Side-chain substitutions in a minibinder against the InaD PDZ domain

The target is a PDZ domain of the Inactivation-no-after-potential D protein from Drosophila melanogaster.

Target sequence: NVDLMKKAGKELGLSLSPNEIGCTIADLIQGQYPEIDSKLQRGDIITKFNGDALEGLPFQVCYALFKGANGKVSMEVTRPK

Starting binder sequence: SNYVEIGDAFRRIDGTMILTLTPGLVSASELDEIISDTKDFLEELKNSEASKKDPAGLRATTISNIEDMLADQRAARRKLN

In silico complex, binder last:
Amino acid sequence: NVDLMKKAGKELGLSLSPNEIGCTIADLIQGQYPEIDSKLQRGDIITKFNGDALEGLPFQVCYALFKGANGKVSMEVTRPK
Amino acid sequence: SNYVEIGDAFRRIDGTMILTLTPGLVSASELDEIISDTKDFLEELKNSEASKKDPAGLRATTISNIEDMLADQRAARRKLN
Repeated sequence: NVDLMKKAGKELGLSLSPNEIGCTIADLIQGQYPEIDSKLQRGDIITKFNGDALEGLPFQVCYALFKGANGKVSMEVTRPK
Repeated sequence: SNYVEIGDAFRRIDGTMILTLTPGLVSASELDEIISDTKDFLEELKNSEASKKDPAGLRATTISNIEDMLADQRAARRKLN
């Protein structure tokens, strides 16, 4: 899991693409959040965001979830092999 | 010829839609591509409504968010030559 406090006006710095089990990190911008910089890498799959499972959700819905988040952010992530 | 800072963006890269949360500084040509991809994604979302099950109503919110994204991108584009 990855937990952080998202500040208004400071985005997560992630580029995301959808798949069947969640949203894959396609790229990330270092320096935004040390919690992300230290724990996440390109290729990781976010499977749950703030308690909402992302499997099977349209990407547009996932965007609404990401956009609506401020303050506490919790992500479940899996790293494929 | 100038660069402008933009926020969230949708890009289609090799058939894959990518959501970038904080894309940063972009050139005019990059911004033209981003506007085109974001517009295409919005149109795809509107056209696929009939097949969606959206009991929470997030589809309408998502459309509004992407329309706001486009408006911001177009405003930023007007700042460039």

All structures and binding outcomes described here are computed predictions, and none has been measured.

Round 1. Changing the starting binder's phenylalanine 10 to arginine is predicted to weaken binding. Phe10, on the second strand, rests against the target's helical residues Phe59 and Tyr63. The variant cannot be placed reliably, which suggests that a flexible, charged chain is a poor replacement for a ring on this aromatic surface. The starting design remains the current lead.

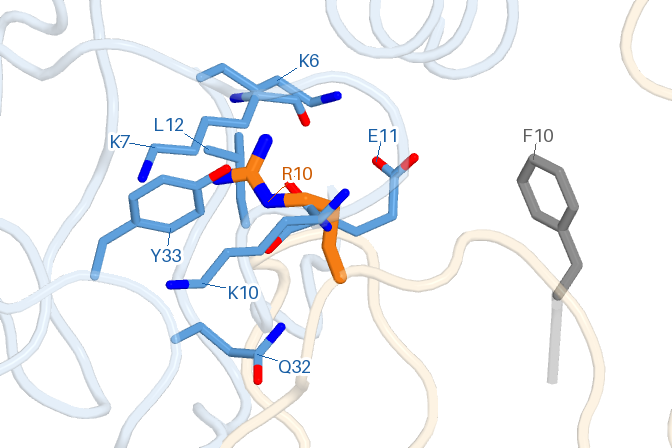
Phenylalanine 10 to arginine, overlaid on the earlier pose, with the old side chain gray, the new one orange and target residues including Glu11, Leu12 and Gln32 blue. The close-ups each come from a single predicted structure, whose polar contacts are dashed; some don't hold up in repeat predictions, and the text doesn't count them.

Round 2. With leucine 19 changed to arginine, the design is expected to be a weaker binder. Leu19, on the third strand, pairs its backbone with target Leu16 and lays its side chain against target Phe59 and Tyr63. No dependable pose emerges with arginine, probably because burying a charge there is costly.

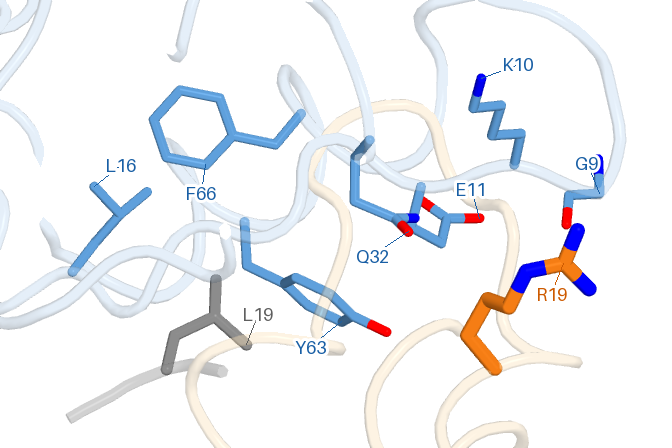
Leucine 19 to arginine, overlaid on the earlier pose, with target residues including Leu16, Tyr63 and Phe66.

Round 3. Two substitutions, leucine 19 to glutamine and lysine 52 to arginine, are together predicted to weaken binding, and the binder's placement becomes uncertain. Its Lys52, in the second helix, has no lasting target contact to lose. The polar amide at the nonpolar position 19 is the likelier cause, although neither change is tested alone.

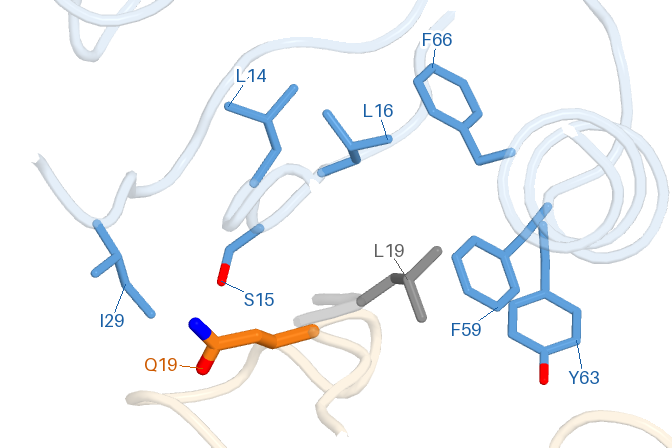
Leucine 19 to glutamine, with target residues including Leu16, Phe59, Tyr63 and Phe66.

Round 4. Changing lysine 52 to glutamine leaves predicted binding about the same. Neither side chain steadily engages the target, so the charge here seems to matter little. Binder Asp8 loses its packing against target Tyr63 at no evident cost. The substitution is not kept.

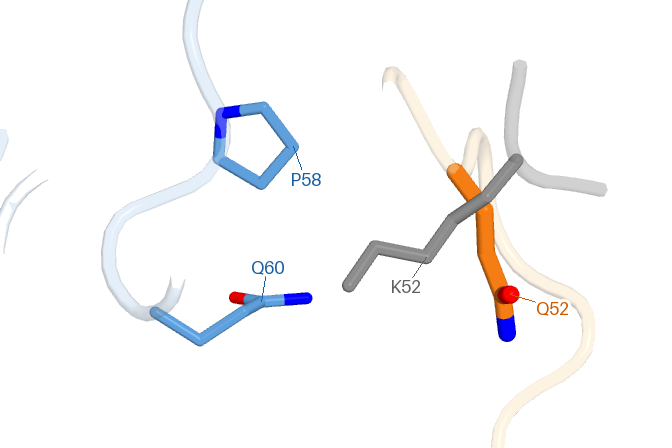
Lysine 52 to glutamine, with target Pro58 and Gln60.

Round 5. Taking aspartate 8 to methionine is expected to give a weaker binder. Asp8, on the second strand, touches and hydrogen-bonds to target Tyr63 and forms a salt bridge with target Lys67, but also lies near the like charge of target Glu11. The variant has no reliable pose. Methionine gives up the polar contacts while adding bulk that the site may not accommodate.

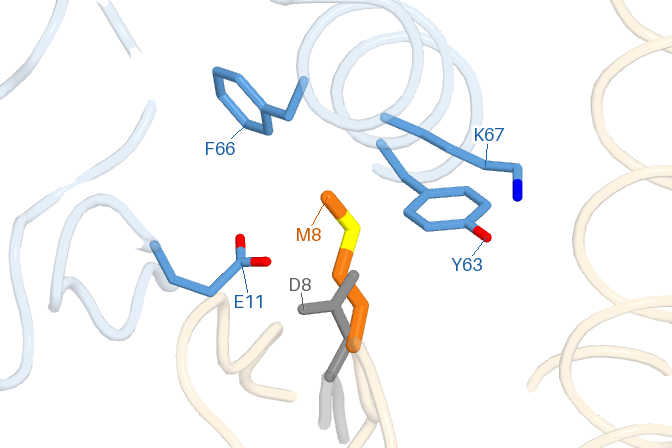
Aspartate 8 to methionine, with target Glu11, Tyr63, Phe66 and Lys67.

Round 6. The substitution of leucine 19 to lysine is predicted to weaken binding greatly. Leucine's fit against target Phe59 and Tyr63 gives way to no well-defined complex. As with arginine, the likely difficulty is stripping water from a charged group to seat it in a hydrophobic groove.

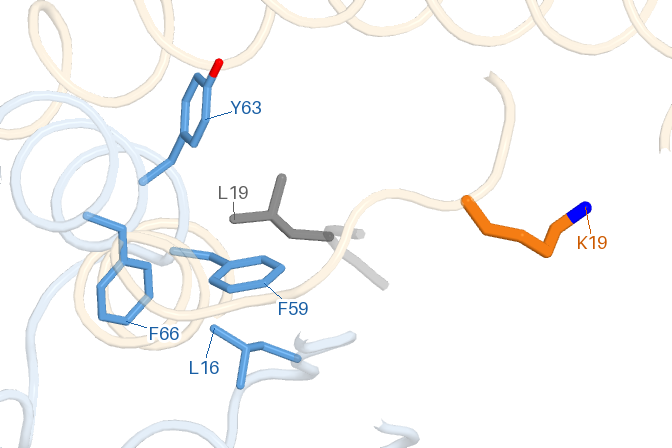
Leucine 19 to lysine, overlaid on the earlier pose, with target Leu16, Phe59, Tyr63 and Phe66.

Round 7. A variant changing aspartate 8 to leucine is expected to be a weaker binder, and its position on the target is unresolved. Like methionine, leucine cannot reproduce the polar bonds to target Tyr63 and Lys67. A large nonpolar group appears ill suited to this spot flanked by charges.

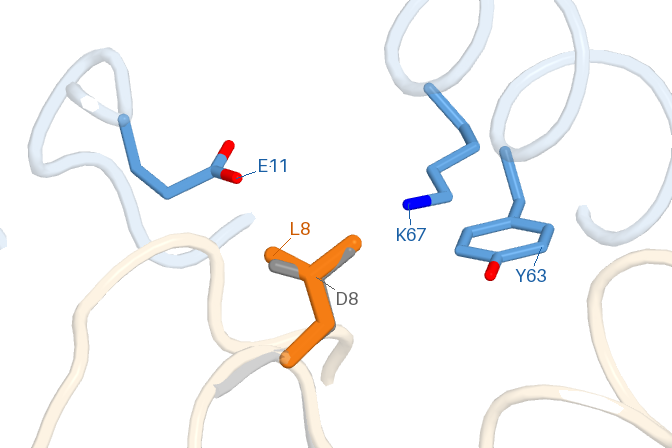
Aspartate 8 to leucine, with target Glu11, Tyr63 and Lys67.

Round 8. Changing threonine 62 to tryptophan is predicted to weaken binding. Thr62, in the binder's third helix, sits against target Gln60 and hydrogen-bonds to its backbone. The variant yields no trustworthy pose, plausibly because an indole ring is too large for a place where the two helices approach so closely.

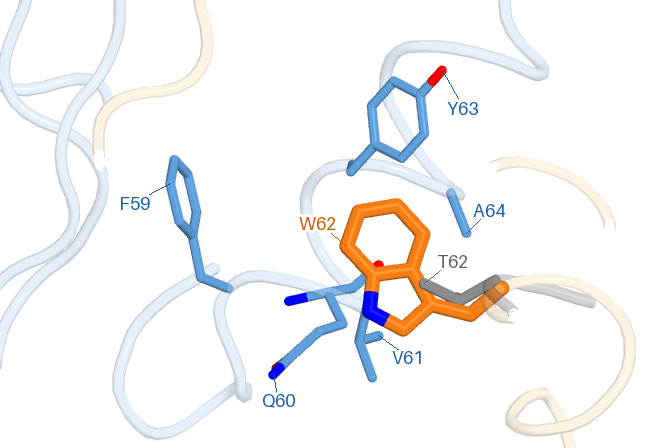
Threonine 62 to tryptophan, overlaid on the earlier pose, with target residues including Gln60, Val61 and Ala64.

Round 9. When asparagine 65 goes to tryptophan, predicted binding is essentially unchanged. This third-helix position trades contact with target Tyr63 for target Ala64, Lys67 and Gly68. Meanwhile, binder Thr20 and Thr62 lose their hydrogen bonds to target Ser15 and Gln60, respectively, so gains and losses may cancel. The starting design is still the current lead.

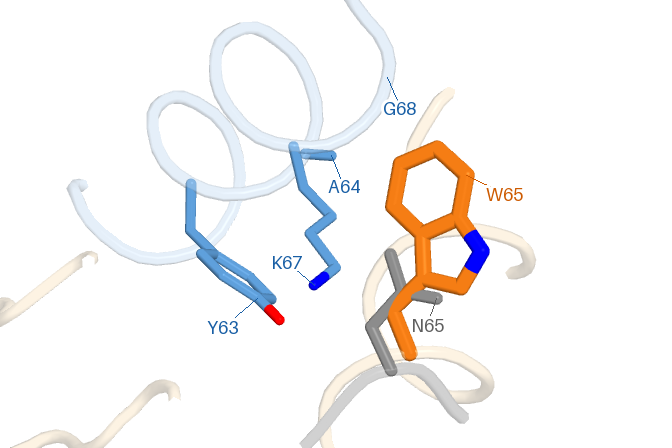
Asparagine 65 to tryptophan, with target Tyr63, Ala64, Lys67 and Gly68.

Round 10. Changing threonine 22 to glycine is predicted to strengthen binding. Thr22, in the loop after the third strand, only grazes target Glu11, Gly13 and Ile29. Glycine makes a backbone hydrogen bond with target Gly13, and the neighbouring binder Pro23 settles against target Gln32. Glycine's conformational freedom probably lets the loop fit more closely. This variant becomes the current lead.

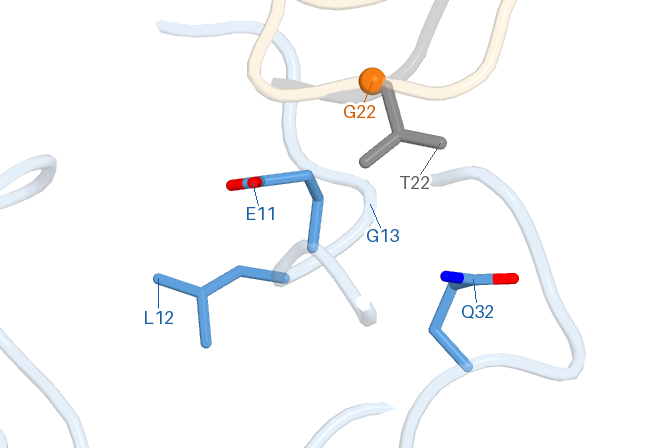
Threonine 22 to glycine, with target Glu11, Leu12, Gly13 and Gln32.

Round 11. With isoleucine 66 changed to tyrosine, the design is expected to be a weaker binder. Either residue reaches target Gln60 and Tyr63 from the third helix. Some packing is gained elsewhere, but the binder loses the Asp8 salt bridge, the Gly22 backbone bond and the contact of Phe41 with target Gln60. The larger ring may shift how the whole binder sits.

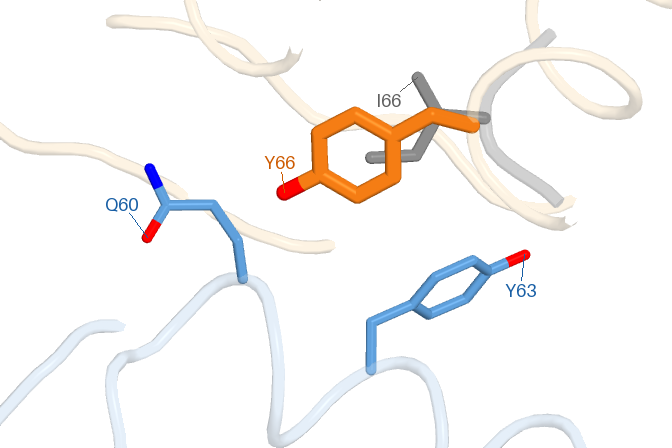
Isoleucine 66 to tyrosine, with target Gln60 and Tyr63.

Round 12. Combining phenylalanine 41 to methionine with leucine 45 to phenylalanine is predicted to strengthen binding. Both old residues, in the first helix, touch only target Gln60. Met41 adds target Phe59 and a backbone hydrogen bond with Gln60, while Phe45 spreads across target Pro58, Gln60 and Val61. Broader coverage of this end of the target helix seems to outweigh contacts lost by binder Met17, Gly22 and Pro23. Both substitutions are carried forward.

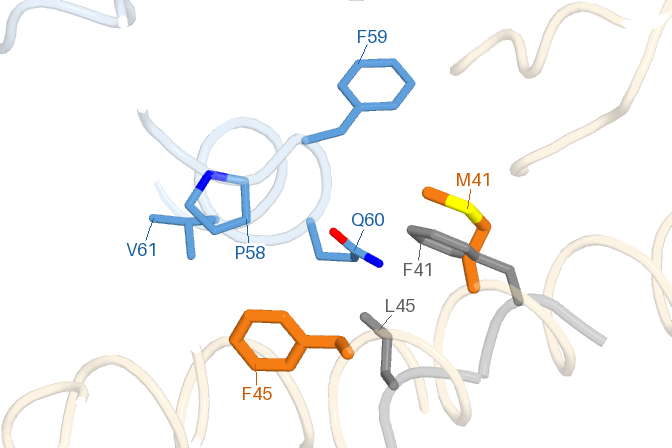
Leucine 45 to phenylalanine and phenylalanine 41 to methionine, with target Pro58, Phe59, Gln60 and Val61.

Round 13. Changing aspartate 54 to valine and asparagine 65 to tyrosine is expected to make a stronger binder. The binder's loop residue Asp54 has no stable target contact, whereas valine meets the nonpolar target residues Pro58 and Val61. Tyr65 retains asparagine's contacts with target Tyr63 and Lys67 and extends over Ala64 and Gly68, whose small size leaves room for a ring. Either substitution could account for the gain, and both enter the current lead.

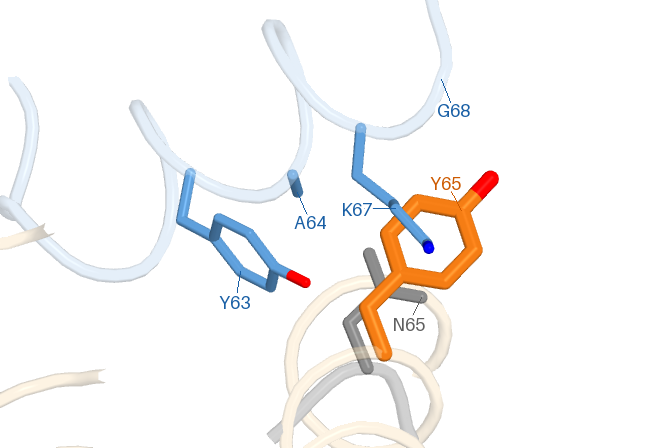
Asparagine 65 to tyrosine, with target Tyr63, Ala64, Lys67 and Gly68.

Round 14. Together, isoleucine 18 to valine and isoleucine 66 to tyrosine are predicted to weaken binding sharply. On the third strand, the shorter valine still reaches target Ser15 but no longer Ser17. Tyr66 keeps isoleucine's partners, while binder Met41 loses target Phe59. Tyrosine was already unfavorable alone in round 11, and the trimmed strand contact may add to that cost.

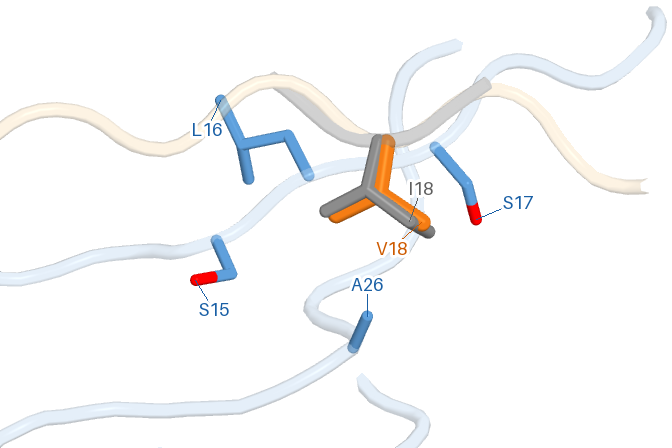
Isoleucine 18 to valine, with target Ser15, Leu16, Ser17 and Ala26.

Round 15. Returning methionine 41 to phenylalanine makes little difference to predicted binding. Both residues lie against target Phe59 and Gln60 and make the same backbone hydrogen bond. This points to binder Phe45 as the main source of the gain in round 12. The current lead keeps Met41.

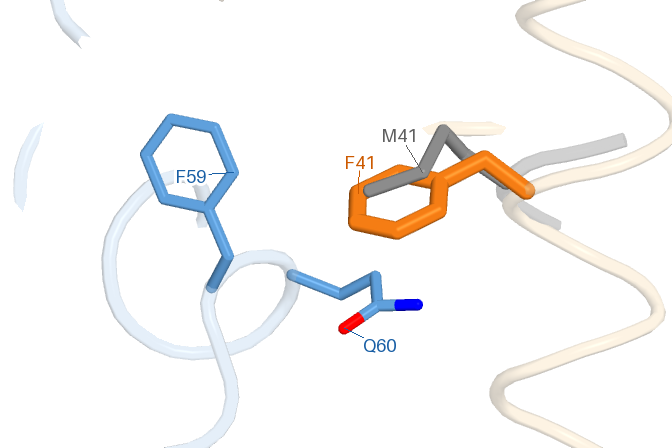
Methionine 41 to phenylalanine, with target Phe59 and Gln60.

Round 16. With threonine 62 changed to valine, the design is expected to bind about as well as the current lead. Valine, similar in shape, retains target Gln60 and Ala64 and adds Val61. However, binder Val54 and Leu58 lose their hold on that part of the target, so packing appears merely redistributed. Thr62 stays.

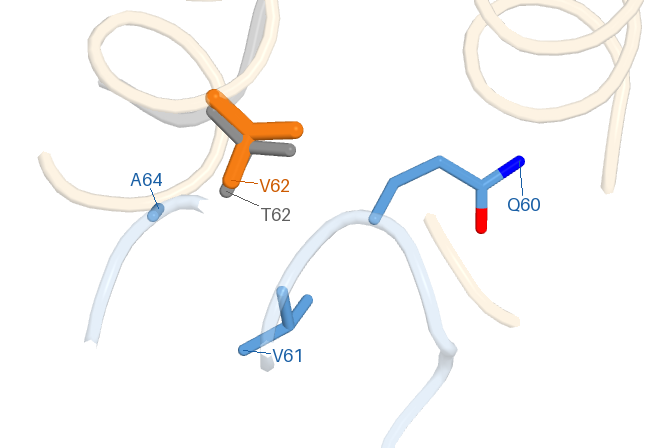
Threonine 62 to valine, with target Gln60, Val61 and Ala64.

Round 17. Changing leucine 21 to arginine and tyrosine 65 to arginine is expected to give a much weaker binder. Leu21, on the third strand, pairs its backbone with target Gly13 and Leu14 and nestles against target Tyr63 and Phe66. Arg21 loses all of this and only skims the surface, and binder Thr20 loses its bond to target Ser15. Arg65 preserves most of tyrosine's contacts, so position 21 is the more probable cause.

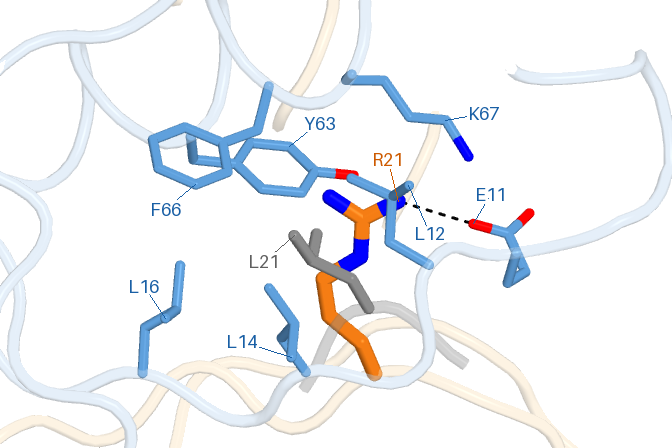
Leucine 21 to arginine, with target residues including Leu12, Leu14, Tyr63 and Phe66.

Round 18. Taking aspartate 8 to alanine is predicted to strengthen binding. Alanine forfeits the hydrogen bond to target Tyr63 and the salt bridge with target Lys67, and only brushes Glu11 and Tyr63, so no new contact explains the gain. It may relieve repulsion from target Glu11 without the bulk of methionine or leucine, though those were tried in the starting design. Ala8 joins the current lead.

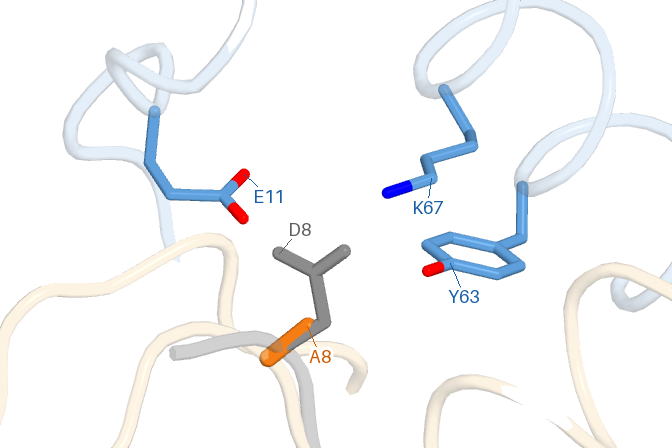
Aspartate 8 to alanine, with target Glu11, Tyr63 and Lys67.

Round 19. Pairing isoleucine 18 to valine with leucine 19 to serine is predicted to weaken binding severely. Val18 makes only glancing contact where isoleucine lay along target Ser15, Leu16 and Ser17. Ser19 keeps the backbone bond to target Leu16 and still touches Phe59, but falls short of Tyr63 and Phe66. The two effects are not separated, but backbone pairing seems insufficient without side chains that fill the groove.

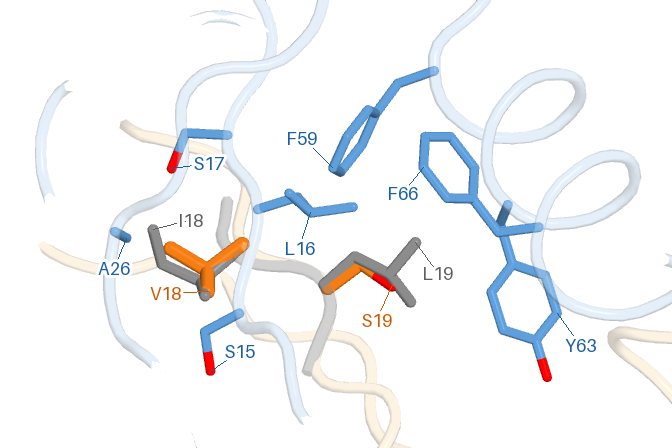
Leucine 19 to serine and isoleucine 18 to valine, with target residues including Ser15, Leu16, Ser17, Phe59, Tyr63 and Phe66.

The best design of the series is that of round 18, which is expected to be a far stronger binder than the start. It differs by carrying Ala8, Gly22, Met41, Phe45, Val54 and Tyr65.

Final binder sequence: SNYVEIGAAFRRIDGTMILTLGPGLVSASELDEIISDTKDMLEEFKNSEASKKVPAGLRATTISYIEDMLADQRAARRKLN

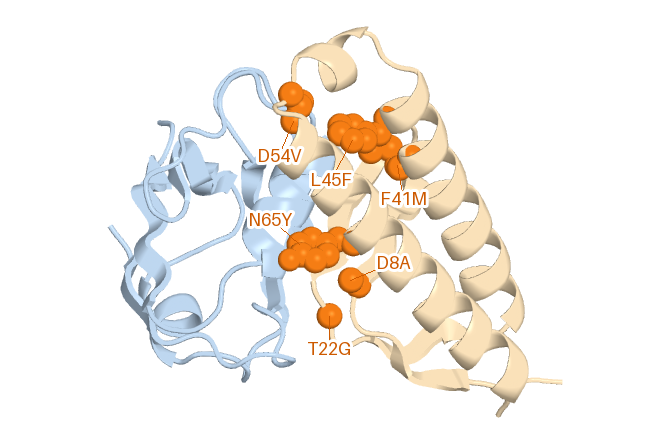
The final complex, with the target pale blue, the binder pale orange and the side chains that differ from the start as orange spheres.

The predictions favor a binder whose strand pairs with target Gly13, Leu14 and Leu16 while presenting hydrophobic side chains to target Phe59, Tyr63 and Phe66. Binder Leu19 and Leu21 do both jobs, supported by an aromatic ring at position 10. Binder Ile18 and Thr20 add contacts along the target strand, and glycine suits the loop at 22.

Along the target helix, the predictions favor broad nonpolar coverage: phenylalanine at binder position 45, methionine or phenylalanine at 41, and valine at 54 together with tyrosine at 65. Smaller residues are preferred elsewhere, with threonine or valine at 62, isoleucine at 66 and alanine at 8. They disfavor charged or polar replacements at 10, 19 and probably 21, large rings at 62 and 66, and bulky nonpolar side chains at 8.